# Reading a minibinder interface on a nuclease sheet

An isoleucine, one residue from the end of the target chain, stood out at this site. It lay just beyond a set of strands that presented a patch of leucine and valine side chains bordered by charged residues. The target was a Phage-Barnase-EndoU-ColicinE5/D-RelE like nuclease 3 domain-containing protein from Alicyclobacillaceae, possibly a single domain of it.

Target sequence: MPCKEVFTGHVAIQGEDFRRIQEAADRGQNLWRLSPVRTAQEVGTRHLGFRMNDIYTLVEQYRDADSGLMYAVVRVKHRDCVFLVRLYQPVKQGAGGIWVVQSVVEIT

Starting minibinder, 90 residues: QKYRPSWREIEELKFIVKLLLKNPGFKGGSTNEAVAATLAKMSYEEVKAEIEKIPNKRNRKRALRILKRLAKKDPKRVQRAFKAFLKLLQ

The two are predicted to dock like this:
């Protein structure tokens, strides 16, 4: 059977929580949230069914013209399956902004 | 010039790859990666011809609509799309 243990789909967004999370990062807390790859790994292992030793690769980072938000795509190779994790920065754009997972799709 | 498929396009390319993978008449490989690699080397007309052989009418029509959309401004976008999809699988 394919990799059914991995969550796919859209993740609900709660903007209020993101501002508090950003403020914590501004104070030096949970700095892994400032990396899209580390965020995909931490959230993925905690909530999405990925493994810490899966292969996580940043494949794209771009600014979406319609929203003005930064997006990133992280590829996760998990067993024989390949997933794409899409993340965005909901509060600040750029190096100091936190990343959050928006969606996961399997492409194998 | 780098082709970057949208999330919608990724799902659509996946649909076509899996559809042809499951079609016994298609000789383009036995894995998603092999099928994507074969499609990346084919012209729009060659891919269209393979899709037209698919027996399931609903799937055939959906795949043809996707292909036509990809090719609308430039038929070479079809090859670039499958090449980009292949890179994501590798």
């Amino acid at each position: 059977m394919p990799c059914k243990e991995v969550f796919t789909g859209h993740v609900a967004i709660q903007g209020e929580d993101f501002r508090r999370i950003q403020e914590a990062a501004d104070r030096g807390q949970n700095l892994w949230r400032l990396s899209p790859v580390r965020t995909a790994q931490e959230v993925g292992t905690r909530h999405l069914g990925f493994r810490m030793n899966d292969i996580y690769t940043l494949v794209e980072q771009y600014r979406d013209a319609d929203s003005g938000l930064m997006y990133a795509v992280v590829r996760v190779k998990h067993r024989d399956c390949v997933f794409l994790v899409r993340l965005y920065q909901p509060v600040k754009q750029g190096a100091g902004g936190i990343w959050v997972v928006q969606s996961v799709v399997e492409i194998t | 010039q780098k082709y970057r498929p949208s999330w919608r396009e990724i799902e659509e390319l996946k649909f076509i790859v899996k559809l042809l993978l499951k079609n016994p008449g298609f000789k383009g490989g036995s894995t998603n990666e092999a099928v994507a690699a074969t499609l990346a080397k084919m012209s729009y007309e060659e891919v269209k011809a393979e899709i037209e052989k698919i027996p399931n009418k609903r799937n055939r029509k959906r795949a043809l609509r996707i292909l036509k959309r990809l090719a609308k401004k430039d038929p070479k976008r079809v090859q670039r799309a499958f090449k980009a999809f292949l890179k994501l699988l590798q």

All structures and outcomes here were predicted by a model, and none was tested by experiment. Each variant carried one or more swaps made on the incumbent, the best design up to that point.

## Helix 5 and the target's tail

The first swap was F85V, in binder helix 5, where the phenylalanine had rested against target I107. The variant ranked lower than the starting design. It could not be placed reliably on the target, so the reason remained an inference: valine was probably too short to cover the isoleucine.

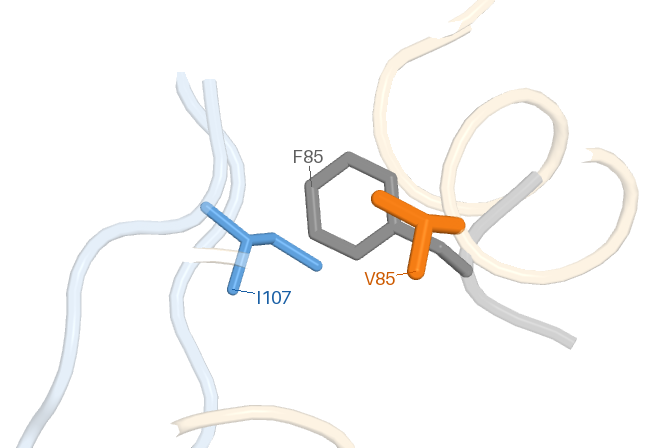
F85V beside target I107, with the old side chain in gray, the new one in orange and the target's residues in blue. Here and below, any dashes link polar atoms that lie close in one sampled model; the description keeps to bonds found in a majority of the models.

The next variant combined K18F, F85W and Q90L. Binder K18 had hydrogen-bonded to the backbone of target T108, F85 had met I107, and Q90 had grazed target R75. The combination was inferior by the score. No dependable pose emerged, and the loss could not be assigned to any one swap.

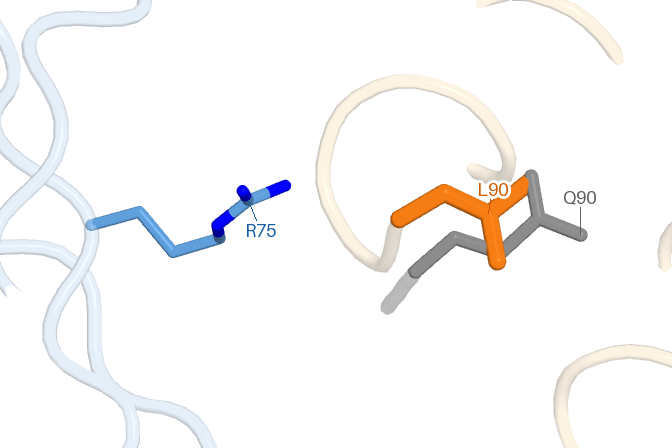
Q90L near target R75.

## Helix 1 over the sheet

W7F replaced a helix 1 tryptophan that lay against target L84, R86 and V105. This variant ranked about level with the starting design, which remained the incumbent. A smaller aromatic ring may have supplied some of the same nonpolar surface, but its placement was too uncertain to confirm that.

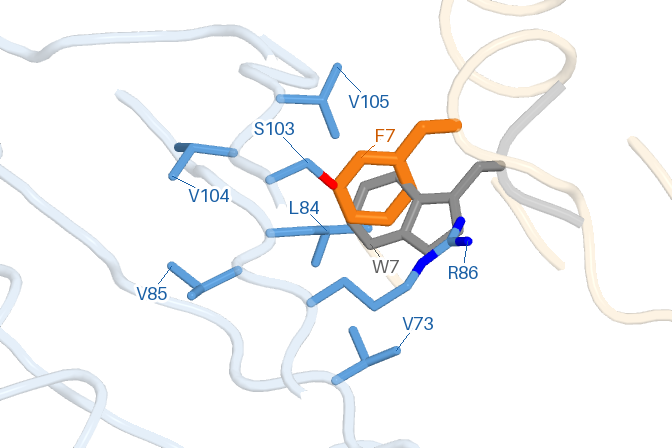
W7F among target residues including L84, R86 and V105.

## Helix 5 between the tail and the strands

F85Y added a hydroxyl to the binder ring that contacted target I107. The variant was superior by the score and became the incumbent. Y85 kept the packing and added a hydrogen bond to the I107 backbone, while binder K14 gained packing and a backbone hydrogen bond at target T108, and binder I10 lost touch with target L84. Tyrosine probably suited this spot because the tail offered a nonpolar side chain right next to an available backbone polar group.

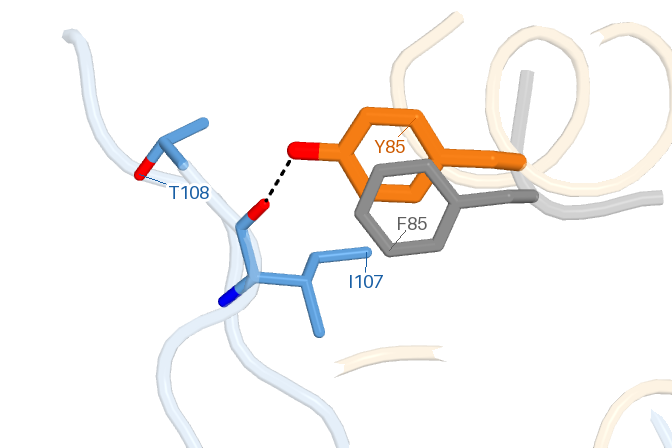
F85Y with target I107 and T108.

In L88K, lysine replaced a helix 5 leucine that sat against target L84 and I107. It ranked far lower. The model found no trustworthy pose, plausibly because a charged group was costly to bury between those hydrocarbon side chains.

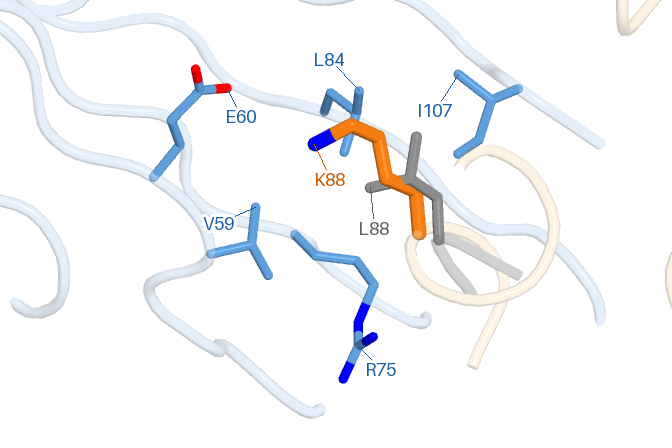
L88K with target V59, E60, R75, L84 and I107.

K14A, K22D and L88Y came together. Binder K14 had hydrogen-bonded to the backbone of target E106 and T108 and leaned on I107 and T108. K22 had no lasting target contact, and L88 had spanned L84 and I107. The variant ranked higher, and all three swaps were carried forward.

Y88 now lay against target V59 and L84, hydrogen-bonded to E60, and made a backbone hydrogen bond to R75. A14 kept only the I107 contact, and D22 stayed clear of the target. Binder W7 gained a hydrogen bond to target S103, I10 traded I107 for L84, and binder E11 met V105, while binder L89 lost T108. The tyrosine's mix of packing and polar bonding offered a plausible explanation, but no variant separated its contribution from those of the other two swaps.

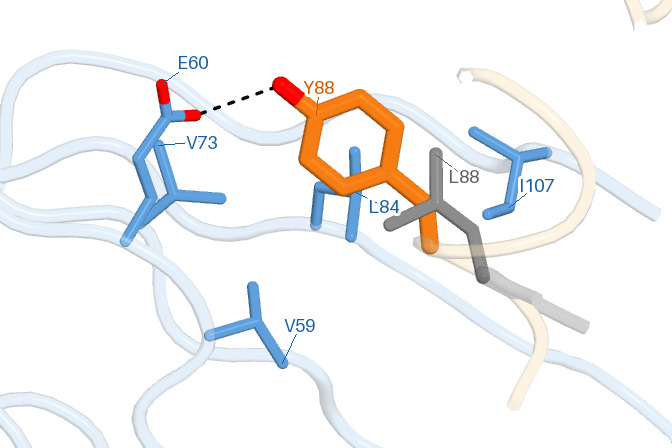
L88Y with target V59, E60, V73, L84 and I107.

The neighbouring binder leucine, which touched target V82 and I107, was swapped in L89E. By the score, this variant was inferior. E89 only brushed R75 and I107, Y85 lost its hydrogen bond to the tail, and binder N32 came away from T108. A new salt bridge from binder K87 to target E60, and a contact from Y88 to target V73, apparently did not make up for putting a carboxylate on a nonpolar patch.

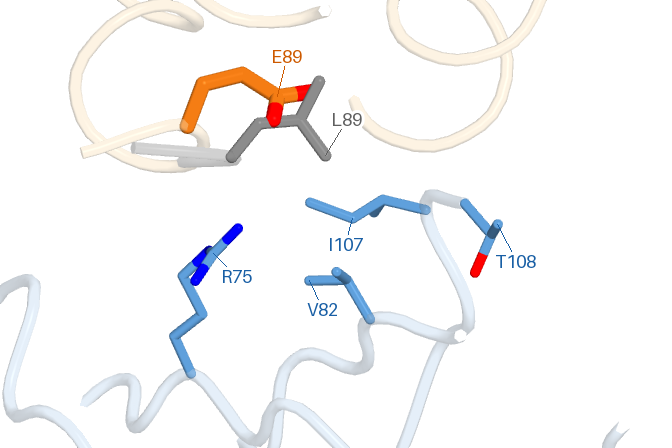
L89E with target R75, V82, I107 and T108.

## Around target E60

R4E reversed the charge of an arginine in the binder's opening loop, which had lain along target E60 and Y62 and formed a salt bridge with E60. The result ranked far below the incumbent. The new glutamate sat close to E60, and W7 lost its hydrogen bond to S103. Turning an attraction into a repulsion was the likely cause.

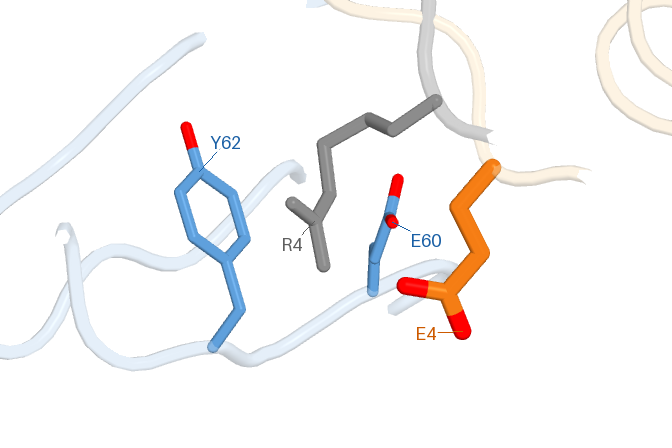
R4E beside target E60 and Y62.

Another variant joined R4L, A14L and K87D. In the incumbent, binder R4 had engaged target E60 and Y62, A14 had touched I107, and K87 had made glancing contact with R75. The trio was far inferior by the score and gave no reliable pose. Loss of the arginine's salt bridge would fit both this result and R4E, although the added bulk at 14 or the acid at 87 could also have contributed.

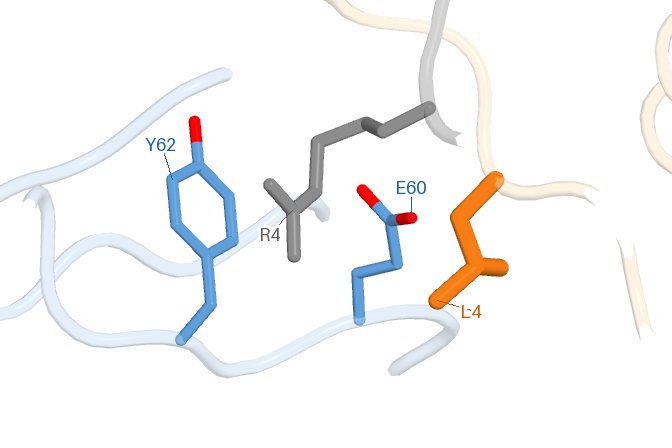
R4L beside target E60 and Y62.

Y88E exchanged the binder tyrosine that covered target V59 and L84 and hydrogen-bonded to E60 and, through its backbone, to R75. This design ranked far lower. The binder adopted a different pose, in which E88 had no stable partner. Glutamate probably could not replace the ring's packing, and in the old pose it would have brought a like charge toward E60. Together with L88K, this suggested that the position accepted neither charge.

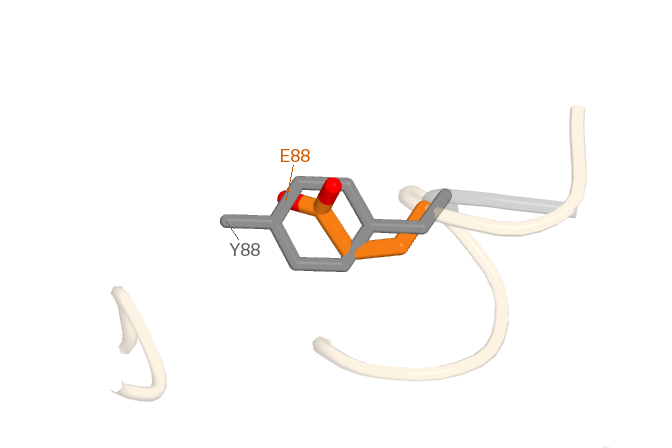
Y88E, with the old binder laid onto the new pose and no target residue near enough to be drawn.

## The side chains around target L84

I10E placed an acid in helix 1 where isoleucine had contacted target L84. The score put it far below the incumbent. With no well-defined pose to inspect, the simplest inference was that glutamate would have to shed water against a leucine that offered no polar partner in return.

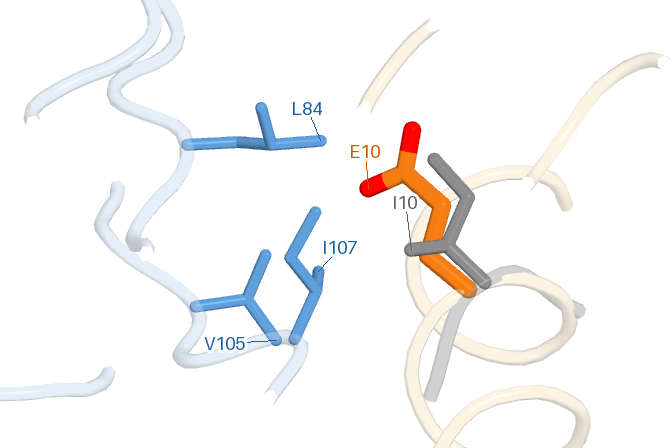
I10E laid onto the earlier design's pose, with target L84, V105 and I107.

W7Y, K18Q and Y88I were then tried together. Binder W7 had covered target V73, L84, R86 and V105 and hydrogen-bonded to S103, while K18 had scarcely reached T108. Y88 had contacted V59 and L84 and bonded to E60 and R75. The variant was far inferior by the score, and its position on the target was unresolved. Changing both aromatics around L84 may have removed too much packing and hydrogen bonding, but the individual effects could not be told apart.

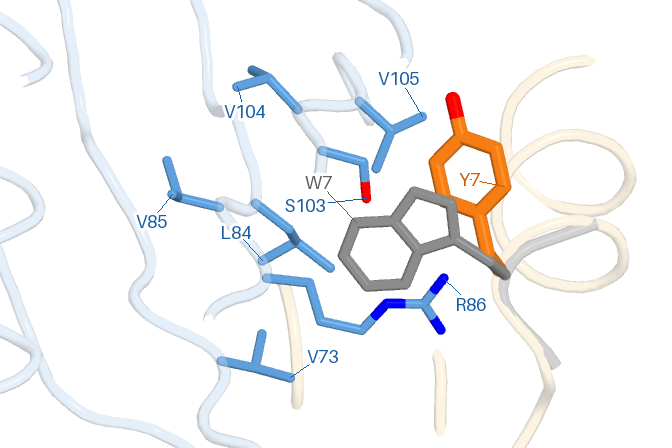
W7Y laid onto the earlier design's pose, with target residues including V73, L84, R86, S103 and V105.

## Helix 2 beside the target's last residue

N32A shortened a helix 2 asparagine that rested on target T108. The variant ranked far higher and took over as the incumbent. A32 still touched T108, binder L89 regained contact with that residue, and A14 lost I107. These modest shifts did not explain so large a gain. Alanine may have steadied the helix, or fitted against the tail more easily than a polar amide.

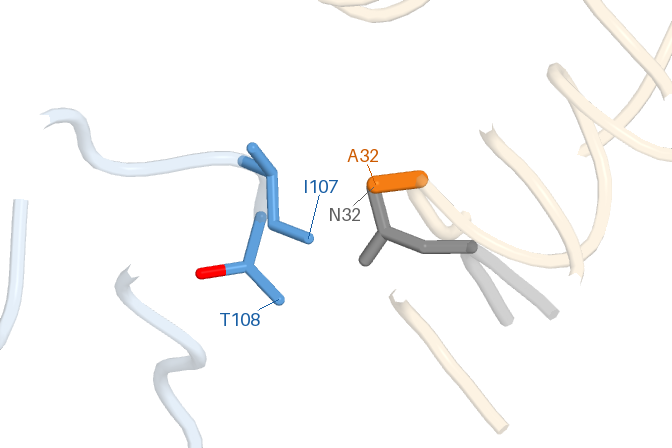
N32A with target I107 and T108.

## The rings on the sheet and tail

W7L was made on this new incumbent, whose tryptophan spread over target V73, L84, V85, R86, S103, V104 and V105 and hydrogen-bonded to S103. It proved far inferior by the score. Leucine reached only V105, and A32 lost T108, although binder K18 gained packing and a backbone hydrogen bond there. Since phenylalanine had been tolerated in the starting design, a broad, flat ring seemed to matter more than hydrophobicity alone.

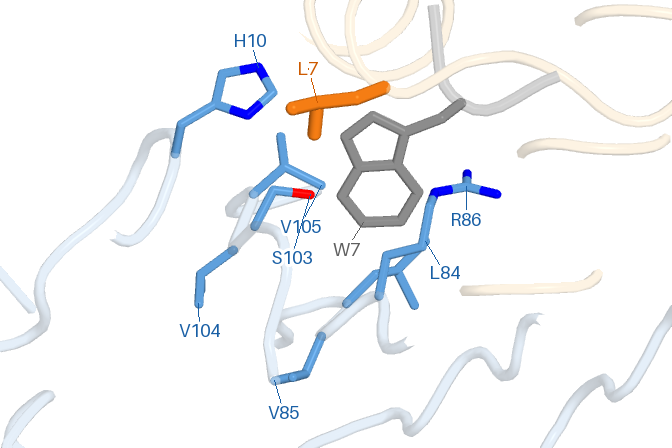
W7L with target residues including H10, L84, R86, S103 and V105.

W7P replaced the same tryptophan, with its wide footprint on the strands, by proline. This variant also ranked far lower. P7 touched only target R86, while binder Y88 lost its packing against E60 and L89 its contact with T108. Proline likely left most of the patch uncovered, and it may also have disturbed helix 1.

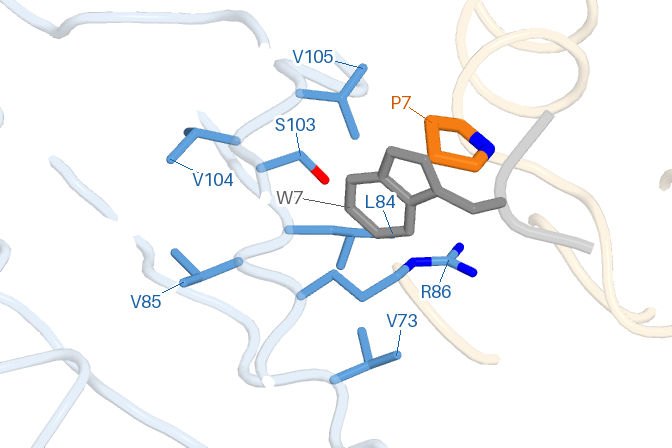
W7P with target residues including V73, L84, R86 and V105.

Y85V removed the binder ring that lay on target I107 and hydrogen-bonded to its backbone. The design was far inferior to the incumbent by the score. Valine made no persistent target contact, and Y88 lost its packing against E60, though A14 returned to I107. As F85V had suggested, a short, branched side chain apparently could not reach the tail from this position.

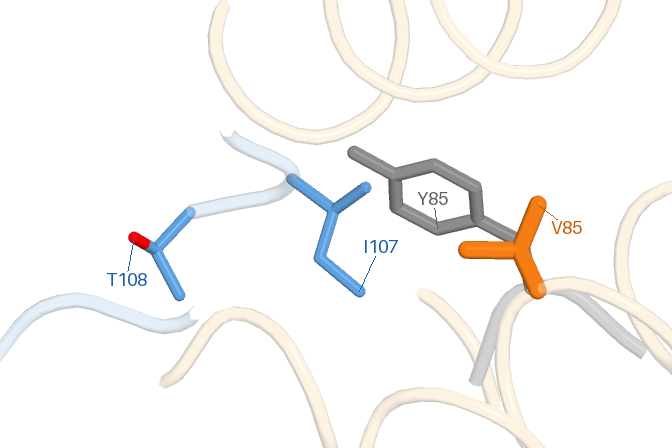
Y85V with target I107 and T108.

## The interface as a whole

The best design was the N32A variant, which also carried K14A, K22D, F85Y and L88Y. It ranked far higher than the starting design, and its interface was predicted with confidence.

Final sequence: QKYRPSWREIEELAFIVKLLLDNPGFKGGSTAEAVAATLAKMSYEEVKAEIEKIPNKRNRKRALRILKRLAKKDPKRVQRAFKAYLKYLQ

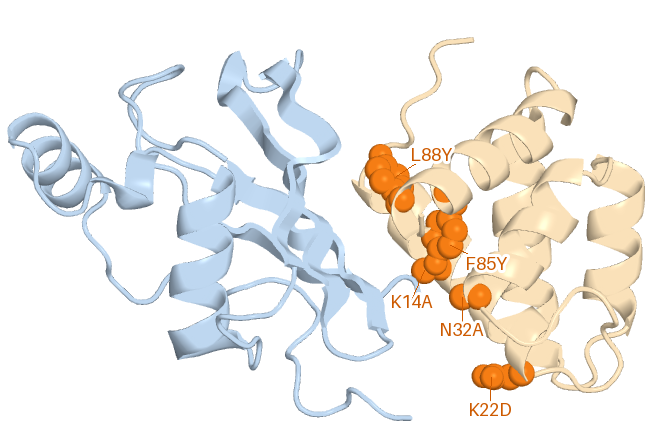
The whole final complex, with the target in pale blue, the binder in pale orange and the side chains that differ from the start as orange spheres.

The predictions favored aromatic side chains that paired nonpolar packing with a hydrogen bond. Binder W7 covered the strands around target L84 and V105 and bonded to S103, although phenylalanine ranked about level in the starting design. Y85 held both the side chain and the backbone of target I107. Y88, which arrived with two other swaps, linked target V59 and L84 to E60. Around these rings, the favored arrangement had arginine at binder position 4 opposite E60, hydrophobic side chains at 10 and 89 against target L84, V82 and I107, and a small alanine at 32 beside T108.

The predictions argued against an acid at binder positions 4, 10 or 89, either charge at 88, leucine or proline at 7, and valine at 85. Overall, they favored a binder that covered the target's nonpolar patch with large rings and hydrocarbon side chains, and met the tail's backbone and E60 with complementary polar groups.